# Side-chain replacements in a nanobody against a collagen-like protein

The surface this nanobody covers is made of β-strands and neighboring loops, where charged, polar and hydrophobic side chains lie close together. It belongs to a collagen-like protein from Eubacteriales, and the sequence shown may be a single domain. All structures and binding effects here are computed, not measured.

Target sequence: PIGPQGPQGEQGPAGPAGEKGEKGDKGDTGEQGPQGVPGPQGAKGDTGPQGETGAVPTITVAESTKTSYKVRFTTDKQDILSPNLKSNTESYNYNLSTVGTSVDIPLENLALRVQSTATTSIRLSILPKQTGTSVLADIRRVSIYSGGSIDVQTNNNVTISSVLILDDIVYSQSQEMHWMRLRQQDPTTKLWSMCEIRTFASQGGERTTVCVEWLYTGATFIIPQS

Starting nanobody: QVQLVESGGGLVQPGGRLRLSCAASGFTSPPRKMQWYRQSPGTERELVAAIKSKPDYTDYGDSVKGRFTISRDNAKTTVYLEMNSLKPEDTATYYCSAITEFREYWGRGTQVTVSS

Modelled complex:
């Protein structure tokens, strides 16, 4: 909240003394004319400006990554950095029951596209967040299908420059599990980020859930002290 | 050049059977997944059956489970859909699709009509 109004300012200083009076007219070889009277004292100064509103904190975003969100509060007397306010886990819940419905979940320089492609089928794809860019990535996917079959696909050093299909979630009478580990290199900083992605869909796609867990984002790791 | 060509559609009586084929050509390696979809006018596209090459995996839409069987040849370039106990509700255009590493390809479809 805004602090209270400041106090009224102090009275200003007195004005300058008036000018010395004019010298008297020349007369007989007599007395010099009297000195003029002092001018009046100057007017009292204006009332000072209204005091400033009490200090309102300046609020800035000090960190904003997939694993960290911190806010800085600054006044003329304090500079406070919040603790990390962000969970490293993001949950996305969508109703994708209409065939053709699609969402793009942001994954830094990539996006995960989750699209209903047919009744009981939702497609997982990865693509550049910004069209026309390329992102170097490592992708590992583990899928468990109805009946218990397990499929593992690993693609290292894949340049992602267009939409790449990862797998489909088939959810009619059986629940499939699809887990992906994604590493991506920021095309500017060349630093790597890593997340894990888990998905689930049910009720004809009305309940489609994607959970993203960030293990790290573009940072130099700390060398432990020996 | 990648192509998928469906064949084997036609008119059949209820309770009858058909075998659809989808021949894949122009791929440098066998697709990792091949699928059958169907769509009738005024309805949304429906997954009918899917087959993957690693591991052996098949899956079916609820409406056809137990009646349809998906399979493929040894070269993994042709996929089949054996359709038994056909019902009027199975009337649709049937489409084949194939996924290579990351890209999907589609055939033009074949019509199946189940009618007296």
């Amino acid at each position: 909240p805004i602090g209270p109004q400041g106090p009224q300012g102090e009275q200003g200083p007195a004005g300058p003394a008036g000018e010395k009076g004019e010298k008297g007219d020349k007369g007989d070889t007599g007395e010099q004319g009297p000195q003029g009277v002092p001018g009046p004292q100057g007017a009292k100064g204006d009332t000072g400006p209204q005091g400033e509103t009490g200090a309102v904190p300046t609020i800035t975003v000090a960190e904003s990554t997939k694993t960290s969100y911190k806010v800085r509060f600054t006044t003329d007397k304090q500079d406070i950095l919040s603790p990390n306010l962000k969970s490293n886990t993001e949950s996305y819940n969508y109703n994708l029951s209409t065939v053709g419905t699609s969402v793009d979940i942001p994954l830094e320089n990539l996006a995960l596209r989750v699209q209903s492609t047919a009744t009981t089928s939702i497609r997982l794809s990865i693509l550049p967040k910004q069209t026309g860019t390329s992102v170097l990535a490592d992708i590992r996917r583990v899928s468990i299908y109805s009946g218990g079959s397990i499929d593992v696909q690993t693609n290292n050093n894949v340049t992602i420059s267009s939409v790449l299909i990862l797998d489909d979630i088939v959810y009619s009478q059986s629940q499939e599990m699809h887990w992906m580990r994604l590493r991506q290199q920021d095309p500017t900083t060349k630093l790597w980020s890593m997340c894990e992605i888990r998905t689930f869909a049910s009720q004809g796609g009305e309940r489609t859930t994607v959970c993203v867990e960030w293990l790290y984002t573009g940072a130099t790791f700390i060398i432990p002290q020996s | 050049q990648v192509q998928l060509v469906e064949s084997g559609g036609g008119l059949v009586q209820p309770g009858g059977r058909l075998r659809l084929s989808c021949a894949a050509s122009g791929f440098t390696s066998p697709p990792r997944k091949m699928q059958w979809y169907r769509q009738s006018p005024g309805t949304e596209r429906e997954l009918v059956a899917a087959i993957k090459s690693k591991p052996d995996y098949t899956d079916y839409g609820d409406s056809v489970k137990g009646r349809f069987t998906i399979s493929r040849d040894n070269a993994k370039t042709t996929v089949y859909l054996e359709m038994n106990s056909l019902k009027p509700e199975d009337t649709a255009t049937y489409y084949c699709s194939a996924i290579t590493e990351f890209r999907e390809y589609w055939g033009r479809g074949t019509q199946v009509t189940v009618s007296s």

Residues are numbered sequentially along each chain, not by an antibody scheme. Every replacement is in the binder, whose variable loops are called CDR1, CDR2 and CDR3. Each mutant is made from and compared with the working design, the best one so far.

## 1. Position 57

In CDR2, Tyr57 rests against target Tyr145 and hydrogen-bonds to target Glu176. Is binding impaired by changing tyrosine 57 to phenylalanine?

Prediction: Yes, impaired. The mutant cannot be placed reliably on the target. Phenylalanine keeps the ring but lacks the hydroxyl, which suggests that this hydrogen-bonding group matters.

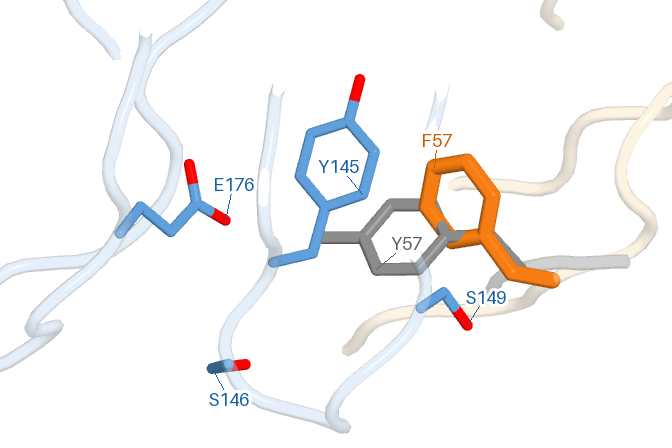
Tyrosine 57 (gray) to phenylalanine (orange), with target Tyr145, Ser146, Ser149 and Glu176 in blue. Only one of the repeated predictions is pictured each time, with dashes for its possible hydrogen bonds; the text goes by what most predictions agree on, which may be fewer bonds.

## 2. Positions 52, 101, 102 and 104

CDR2's Lys52 forms salt bridges with target Asp151 and Asp167 and hydrogen-bonds to target Tyr145. In CDR3, Glu101 grazes the target, Phe102 meets target Leu164, and Glu104 pairs with target Arg123. Sort this combination as stronger, weaker or unchanged: lysine 52 to glutamine, glutamate 101 to aspartate, phenylalanine 102 to leucine and glutamate 104 to aspartate. Where does it belong?

Prediction: A much weaker binder. No dependable pose emerges. Lost charge pairing and shorter reach may contribute, but this mutant cannot separate them.

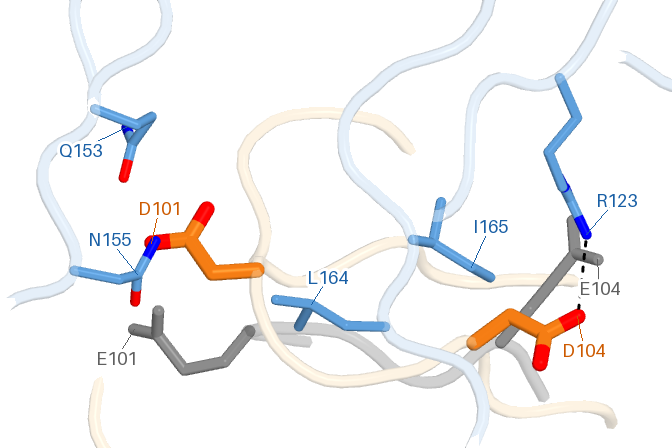
Glutamates 101 and 104 to aspartate, with target Arg123, Gln153 and Asn155.

## 3. Positions 55, 56, 57 and 101

In CDR2, Pro55 lies against target Ile150 and Asp151, and Asp56's backbone hydrogen-bonds to target Ser149. Tyr57 and Glu101 sit as before. Is it bad news for binding to change proline 55 to leucine, aspartate 56 to glutamate, tyrosine 57 to asparagine and glutamate 101 to tyrosine?

Prediction: Yes, binding suffers. The new contacts are uncertain. Losing Tyr57 is a plausible cause, given mutant 1, though the other replacements may share responsibility.

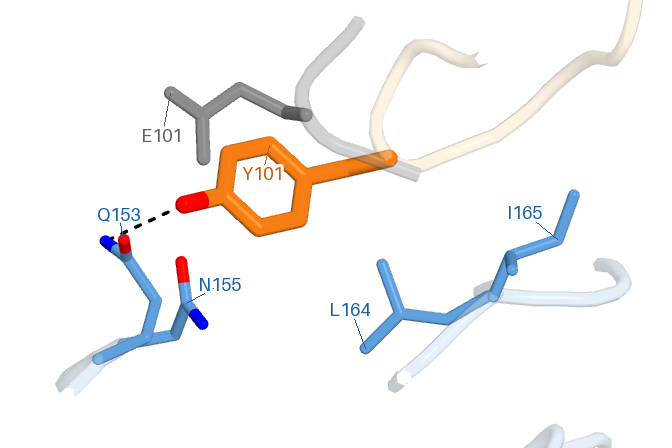
Glutamate 101 to tyrosine, with target Gln153, Asn155, Leu164 and Ile165.

## 4. Position 102

The Phe102 ring leans on target Leu164. Suppose phenylalanine 102 were changed to tyrosine. Would the nanobody become a poorer binder?

Prediction: No, about as good as before. Tyrosine keeps the same contact, and its hydroxyl apparently adds little. The replacement is not carried forward.

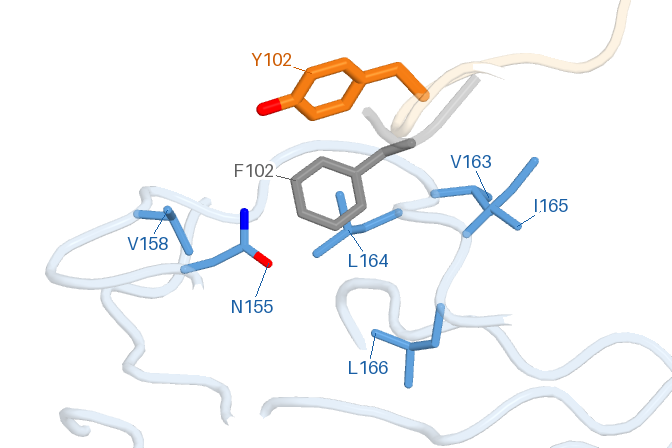
Phenylalanine 102 to tyrosine, with target Asn155, Leu164 and Ile165.

## 5. Positions 55, 57, 102 and 104

Pro55, Tyr57, Phe102 and Glu104 have partners that include target Ile150, Tyr145, Leu164 and Arg123, respectively. Is binding impaired by changing proline 55 to lysine, tyrosine 57 to phenylalanine, phenylalanine 102 to tyrosine and glutamate 104 to leucine?

Prediction: Yes, impaired, with no trustworthy pose. Phe57 was already unfavorable alone, whereas Tyr102 was neutral. Leucine's inability to form the salt bridge with target Arg123 may add to the cost.

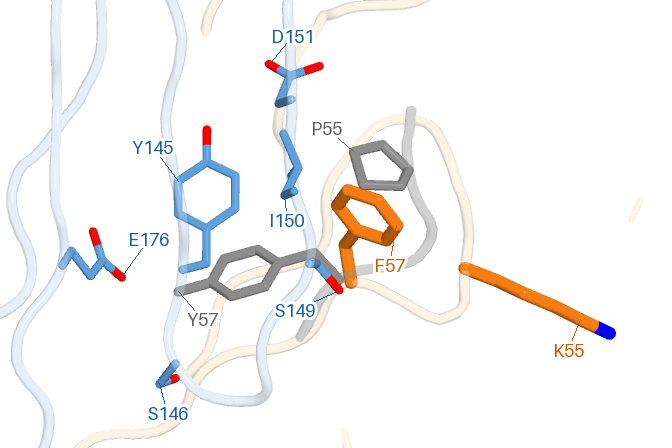
Tyrosine 57 to phenylalanine and proline 55 to lysine, laid onto the earlier design's pose, with target Tyr145, Ile150, Asp151 and Glu176.

## 6. Position 57

Tyr57 still contacts target Tyr145 and Glu176. Which bin fits tyrosine 57 to serine: stronger binder, weaker binder or no change?

Prediction: Weaker binder, by a wide margin. Its placement is unresolved. Serine offers a hydroxyl, but probably lacks the reach and packing surface that the ring provides.

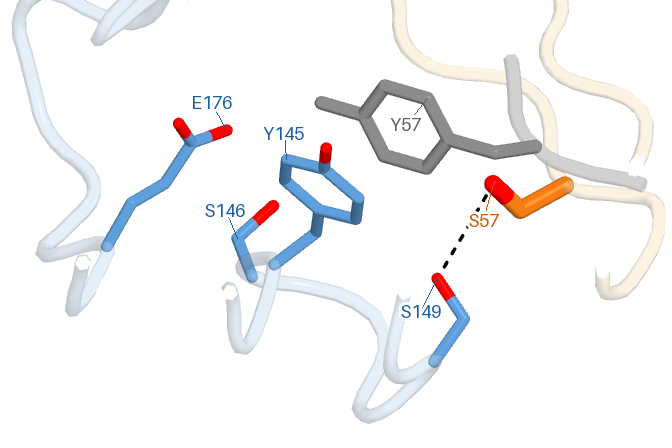
Tyrosine 57 to serine, with target Tyr145, Ser146, Ser149 and Glu176.

## 7. Position 101

Glu101 only brushes target Gln153, Asn155 and Ile165. Frankly, is changing glutamate 101 to arginine bad news for binding?

Prediction: Yes, binding suffers. No clear pose is found, and the light original contacts do not explain the loss. The larger size or reversed charge might be responsible.

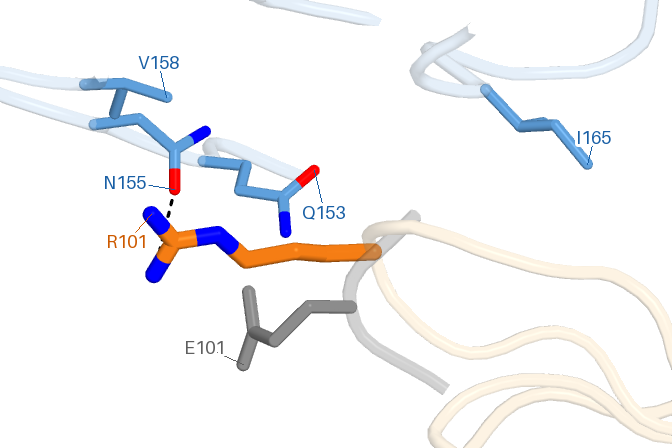
Glutamate 101 to arginine, with target Gln153, Asn155 and Ile165.

## 8. Position 29

Ser29, in CDR1, makes no lasting contact with the target. Suppose serine 29 were changed to glycine. Would the binder be poorer?

Prediction: No, better, and Gly29 enters the working design. It has no regular target partner either, so contacts do not explain the gain. Glycine may let the loop adopt a more suitable backbone shape.

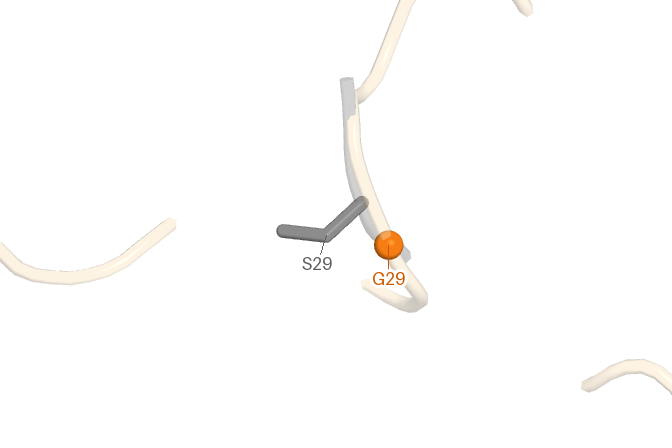
Serine 29 to glycine, with no target residue near enough to draw.

## 9. Position 102

Phe102 now touches target Asn155 and Leu164, and its backbone hydrogen-bonds to that of target Ile165. Is binding impaired by changing phenylalanine 102 to leucine?

Prediction: Yes, severely. The complex has no well-defined arrangement. Hydrophobicity alone seems insufficient here, and leucine's shorter, branched shape may fit poorly beside the target strand.

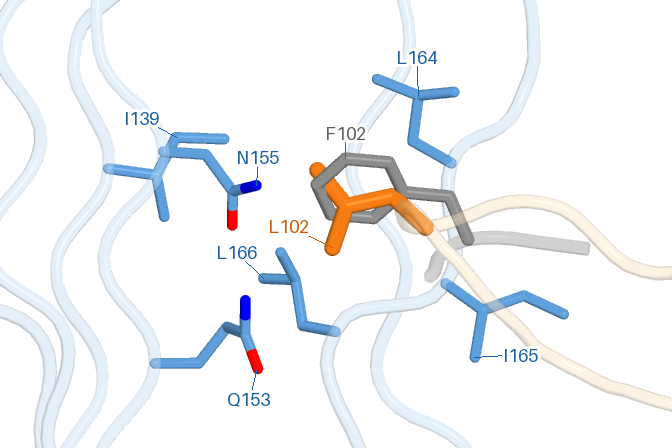
Phenylalanine 102 to leucine, with target Asn155, Leu164, Ile165 and Leu166.

## 10. Position 103

Arg103, in CDR3, only skims target Ile165. Would you sort arginine 103 to alanine under stronger, weaker or unchanged?

Prediction: Weaker. Alanine also skims Ile165, but neighboring Phe102 loses its contact with target Asn155 and its backbone bond to target Ile165. Gains at binder Lys52 and Asp62 do not appear to compensate. Residue 103 may help hold CDR3 in place.

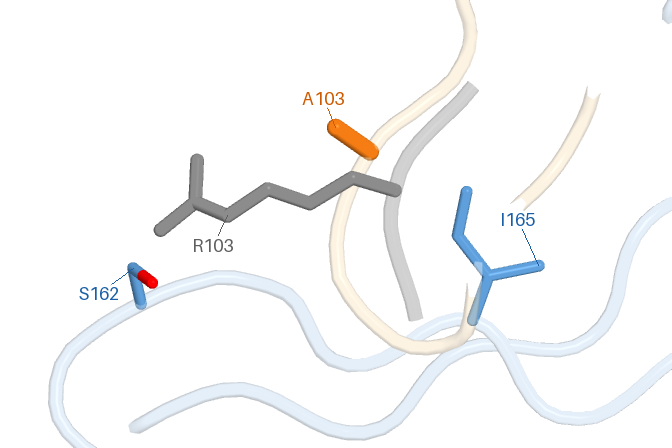
Arginine 103 to alanine, with target Ser162 and Ile165.

## 11. Position 57

With Gly29 present, Tyr57 lies against target Tyr145 and Ser149. Is changing tyrosine 57 to serine bad news for binding in this setting?

Prediction: Yes, binding suffers. Serine keeps only a faint contact with target Ser149. Binder Glu101 gains a hydrogen bond to target Asn155, but the lost ring packing probably outweighs it.

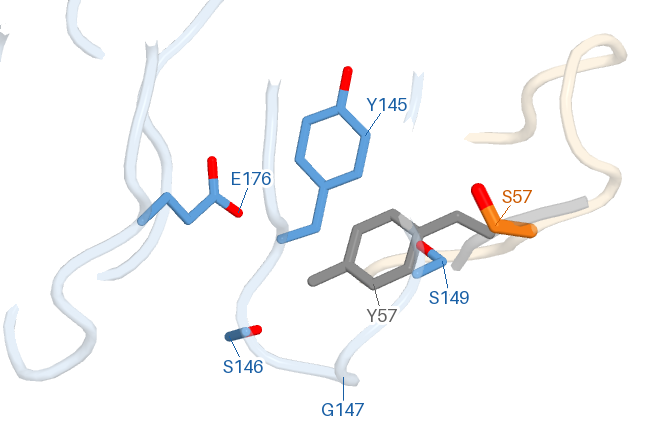
Tyrosine 57 to serine, with target Tyr145, Gly147 and Ser149.

## 12. Position 32

CDR1's Arg32 hydrogen-bonds to the backbone of target Ile165 and Leu166, while lying near the like-charged target Arg141. Suppose arginine 32 were changed to methionine. Would the binder be poorer?

Prediction: Yes, poorer. Methionine settles against target Ile165 and Asp167, and the pose shifts. Binder Lys33 and Lys54 gain contacts, while Glu44, Arg45 and Lys52 each lose an interaction. In this design, the bonds to the target backbone may be worth more than relief from charge repulsion.

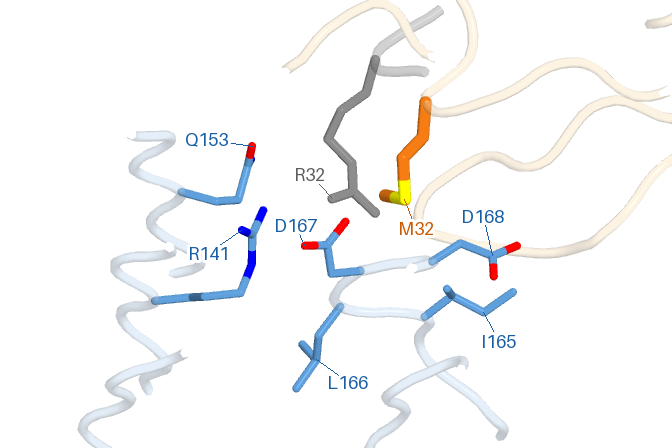
Arginine 32 to methionine, with target Arg141, Ile165, Leu166 and Asp167.

## 13. Position 52

Lys52 touches and hydrogen-bonds to target Tyr145, pairs with target Asp167 and sits near target Arg141. Is binding impaired by changing lysine 52 to arginine?

Prediction: Not at all; it is enhanced, and Arg52 joins the working design. Arginine keeps the Tyr145 and Asp167 interactions, adds a hydrogen bond to the backbone of target Asp168 and no longer crowds Arg141. Its broad guanidinium group probably bridges this acidic patch better than lysine's amine.

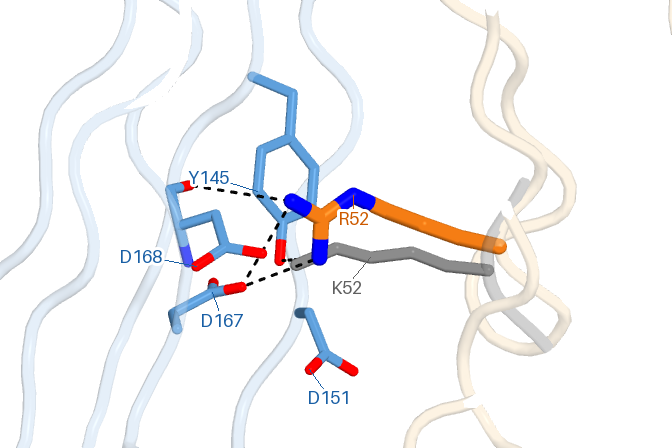
Lysine 52 to arginine, with target Tyr145, Asp151, Asp167 and Asp168.

## 14. Position 101

Glu101 remains in glancing contact with target Gln153, Asn155 and Ile165. Where does glutamate 101 to tryptophan belong: stronger binder, weaker binder or no change?

Prediction: A far weaker binder. Tryptophan presses against target Gln153 and Asn155, and binder Leu47 gains contact with target Val170. These added contacts do not account for the drop, though a bulky ring may suit this polar spot poorly.

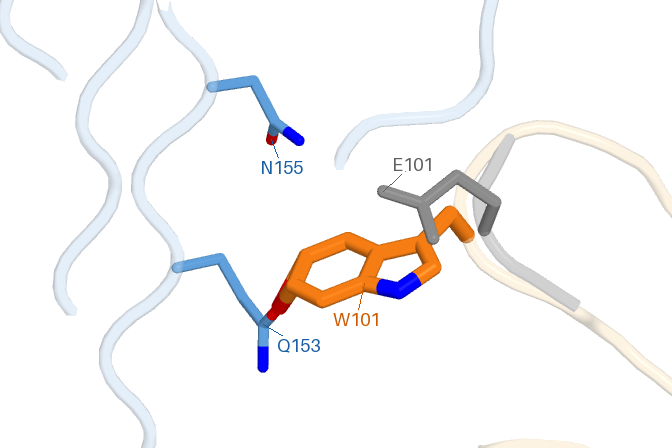
Glutamate 101 to tryptophan, with target Gln153 and Asn155.

## 15. Positions 55, 100, 102 and 103

Pro55 nestles against target Tyr145, Ser149, Ile150 and Asp151, while CDR3's Thr100 has no consistent target partner. Phe102 contacts target Asn155, Leu164 and Leu166 and bonds backbone to backbone with target Ile165, which Arg103 grazes. Is it bad news to change proline 55 to phenylalanine, threonine 100 to isoleucine, phenylalanine 102 to glutamine and arginine 103 to glutamine?

Prediction: No, good news: binding rises, and all four replacements are carried forward. Gln102 keeps the backbone pairing, touches target Gln153 and Leu164, and adds hydrogen bonds to target Asn155 and the Ile165 backbone. Gln103 bonds to the backbone of target Val163. Phe55 and Ile100 make no sustained target contact.

Elsewhere, Arg32 trades its bonds to target Ile165 and Leu166 for a salt bridge with target Asp151, and Arg52 loses its hydrogen bond to target Tyr145. The glutamine amides plausibly suit the strand's exposed polar groups, but no single replacement can be credited.

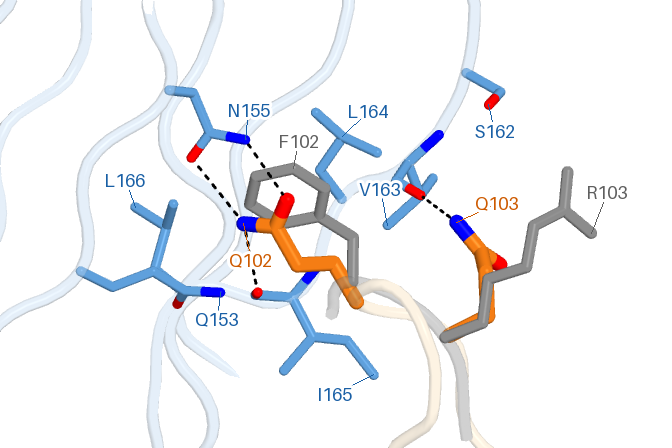
Phenylalanine 102 and arginine 103 to glutamine, with target Asn155, Val163, Leu164 and Ile165.

## 16. Position 32

Still near target Arg141, Arg32 now pairs with target Asp151, bonds to the backbone of target Val152 and touches target Gln153. Suppose arginine 32 were changed to serine. Would the binder be poorer?

Prediction: No, about as good as before, and the working design keeps Arg32. Serine has no stable target contact, but CDR2 rearranges its interactions: Lys54 takes up target Asp151, and Arg52 regains its bond to target Tyr145 while losing a salt bridge to target Glu176. These exchanges, along with reduced repulsion, may balance out.

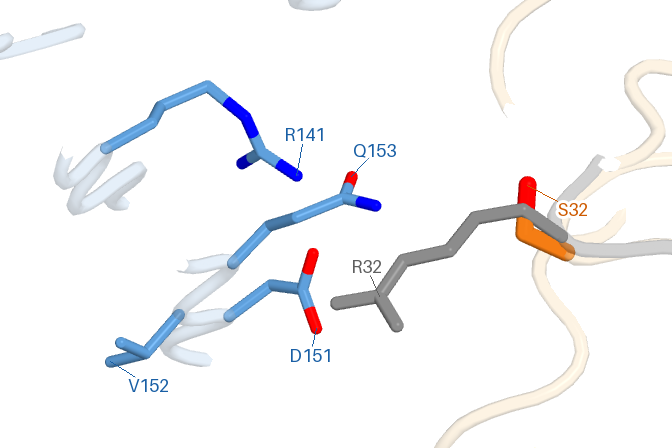
Arginine 32 to serine, with target Arg141, Asp151, Val152 and Gln153.

## What this target wants from a binder

The best design is mutant 15, predicted to bind far better than the start, with a confidently modelled interface. It carries Gly29, Arg52, Phe55, Ile100, Gln102 and Gln103.

Final nanobody: QVQLVESGGGLVQPGGRLRLSCAASGFTGPPRKMQWYRQSPGTERELVAAIRSKFDYTDYGDSVKGRFTISRDNAKTTVYLEMNSLKPEDTATYYCSAIIEQQEYWGRGTQVTVSS

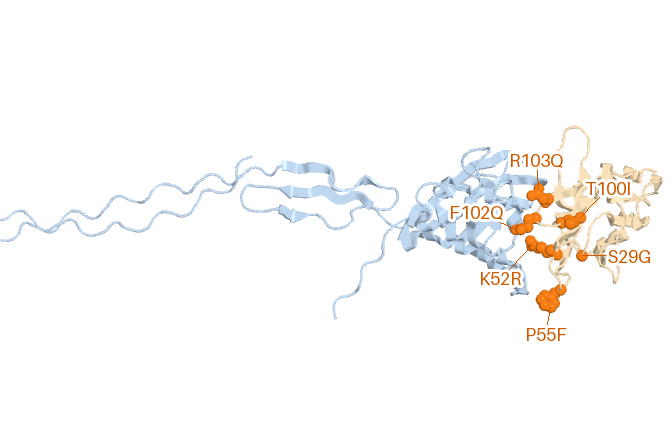
The whole final complex, with the target pale blue, the binder pale orange and side chains that differ from the start as orange spheres.

In CDR2, the predictions favor arginine at 52, facing target Asp167, Asp168 and Glu176. They also favor tyrosine at 57, beside target Tyr145, where both ring and hydroxyl seem useful.

In CDR3, they favor backbone pairing with target Ile165. Position 102 accepts phenylalanine or tyrosine, and the best design has hydrogen-bonding glutamines at 102 and 103, tested only together with Phe55 and Ile100. In CDR1, glycine is favored at 29, while Arg32 appears dispensable in the final design.

Other modelled contacts appear at both start and finish, although their importance is never isolated. Lys33 and Glu104 form salt bridges with target Asp168 and Arg123, respectively. Framework Tyr37, Glu44, Arg45 and Leu47 cover the patch around target Val99, Ala118 and Ser121.

The predictions argue against phenylalanine or serine at 57, leucine at 102, alanine at 103, methionine at 32, and bulky arginine or tryptophan at 101, where the original glutamate remains preferred.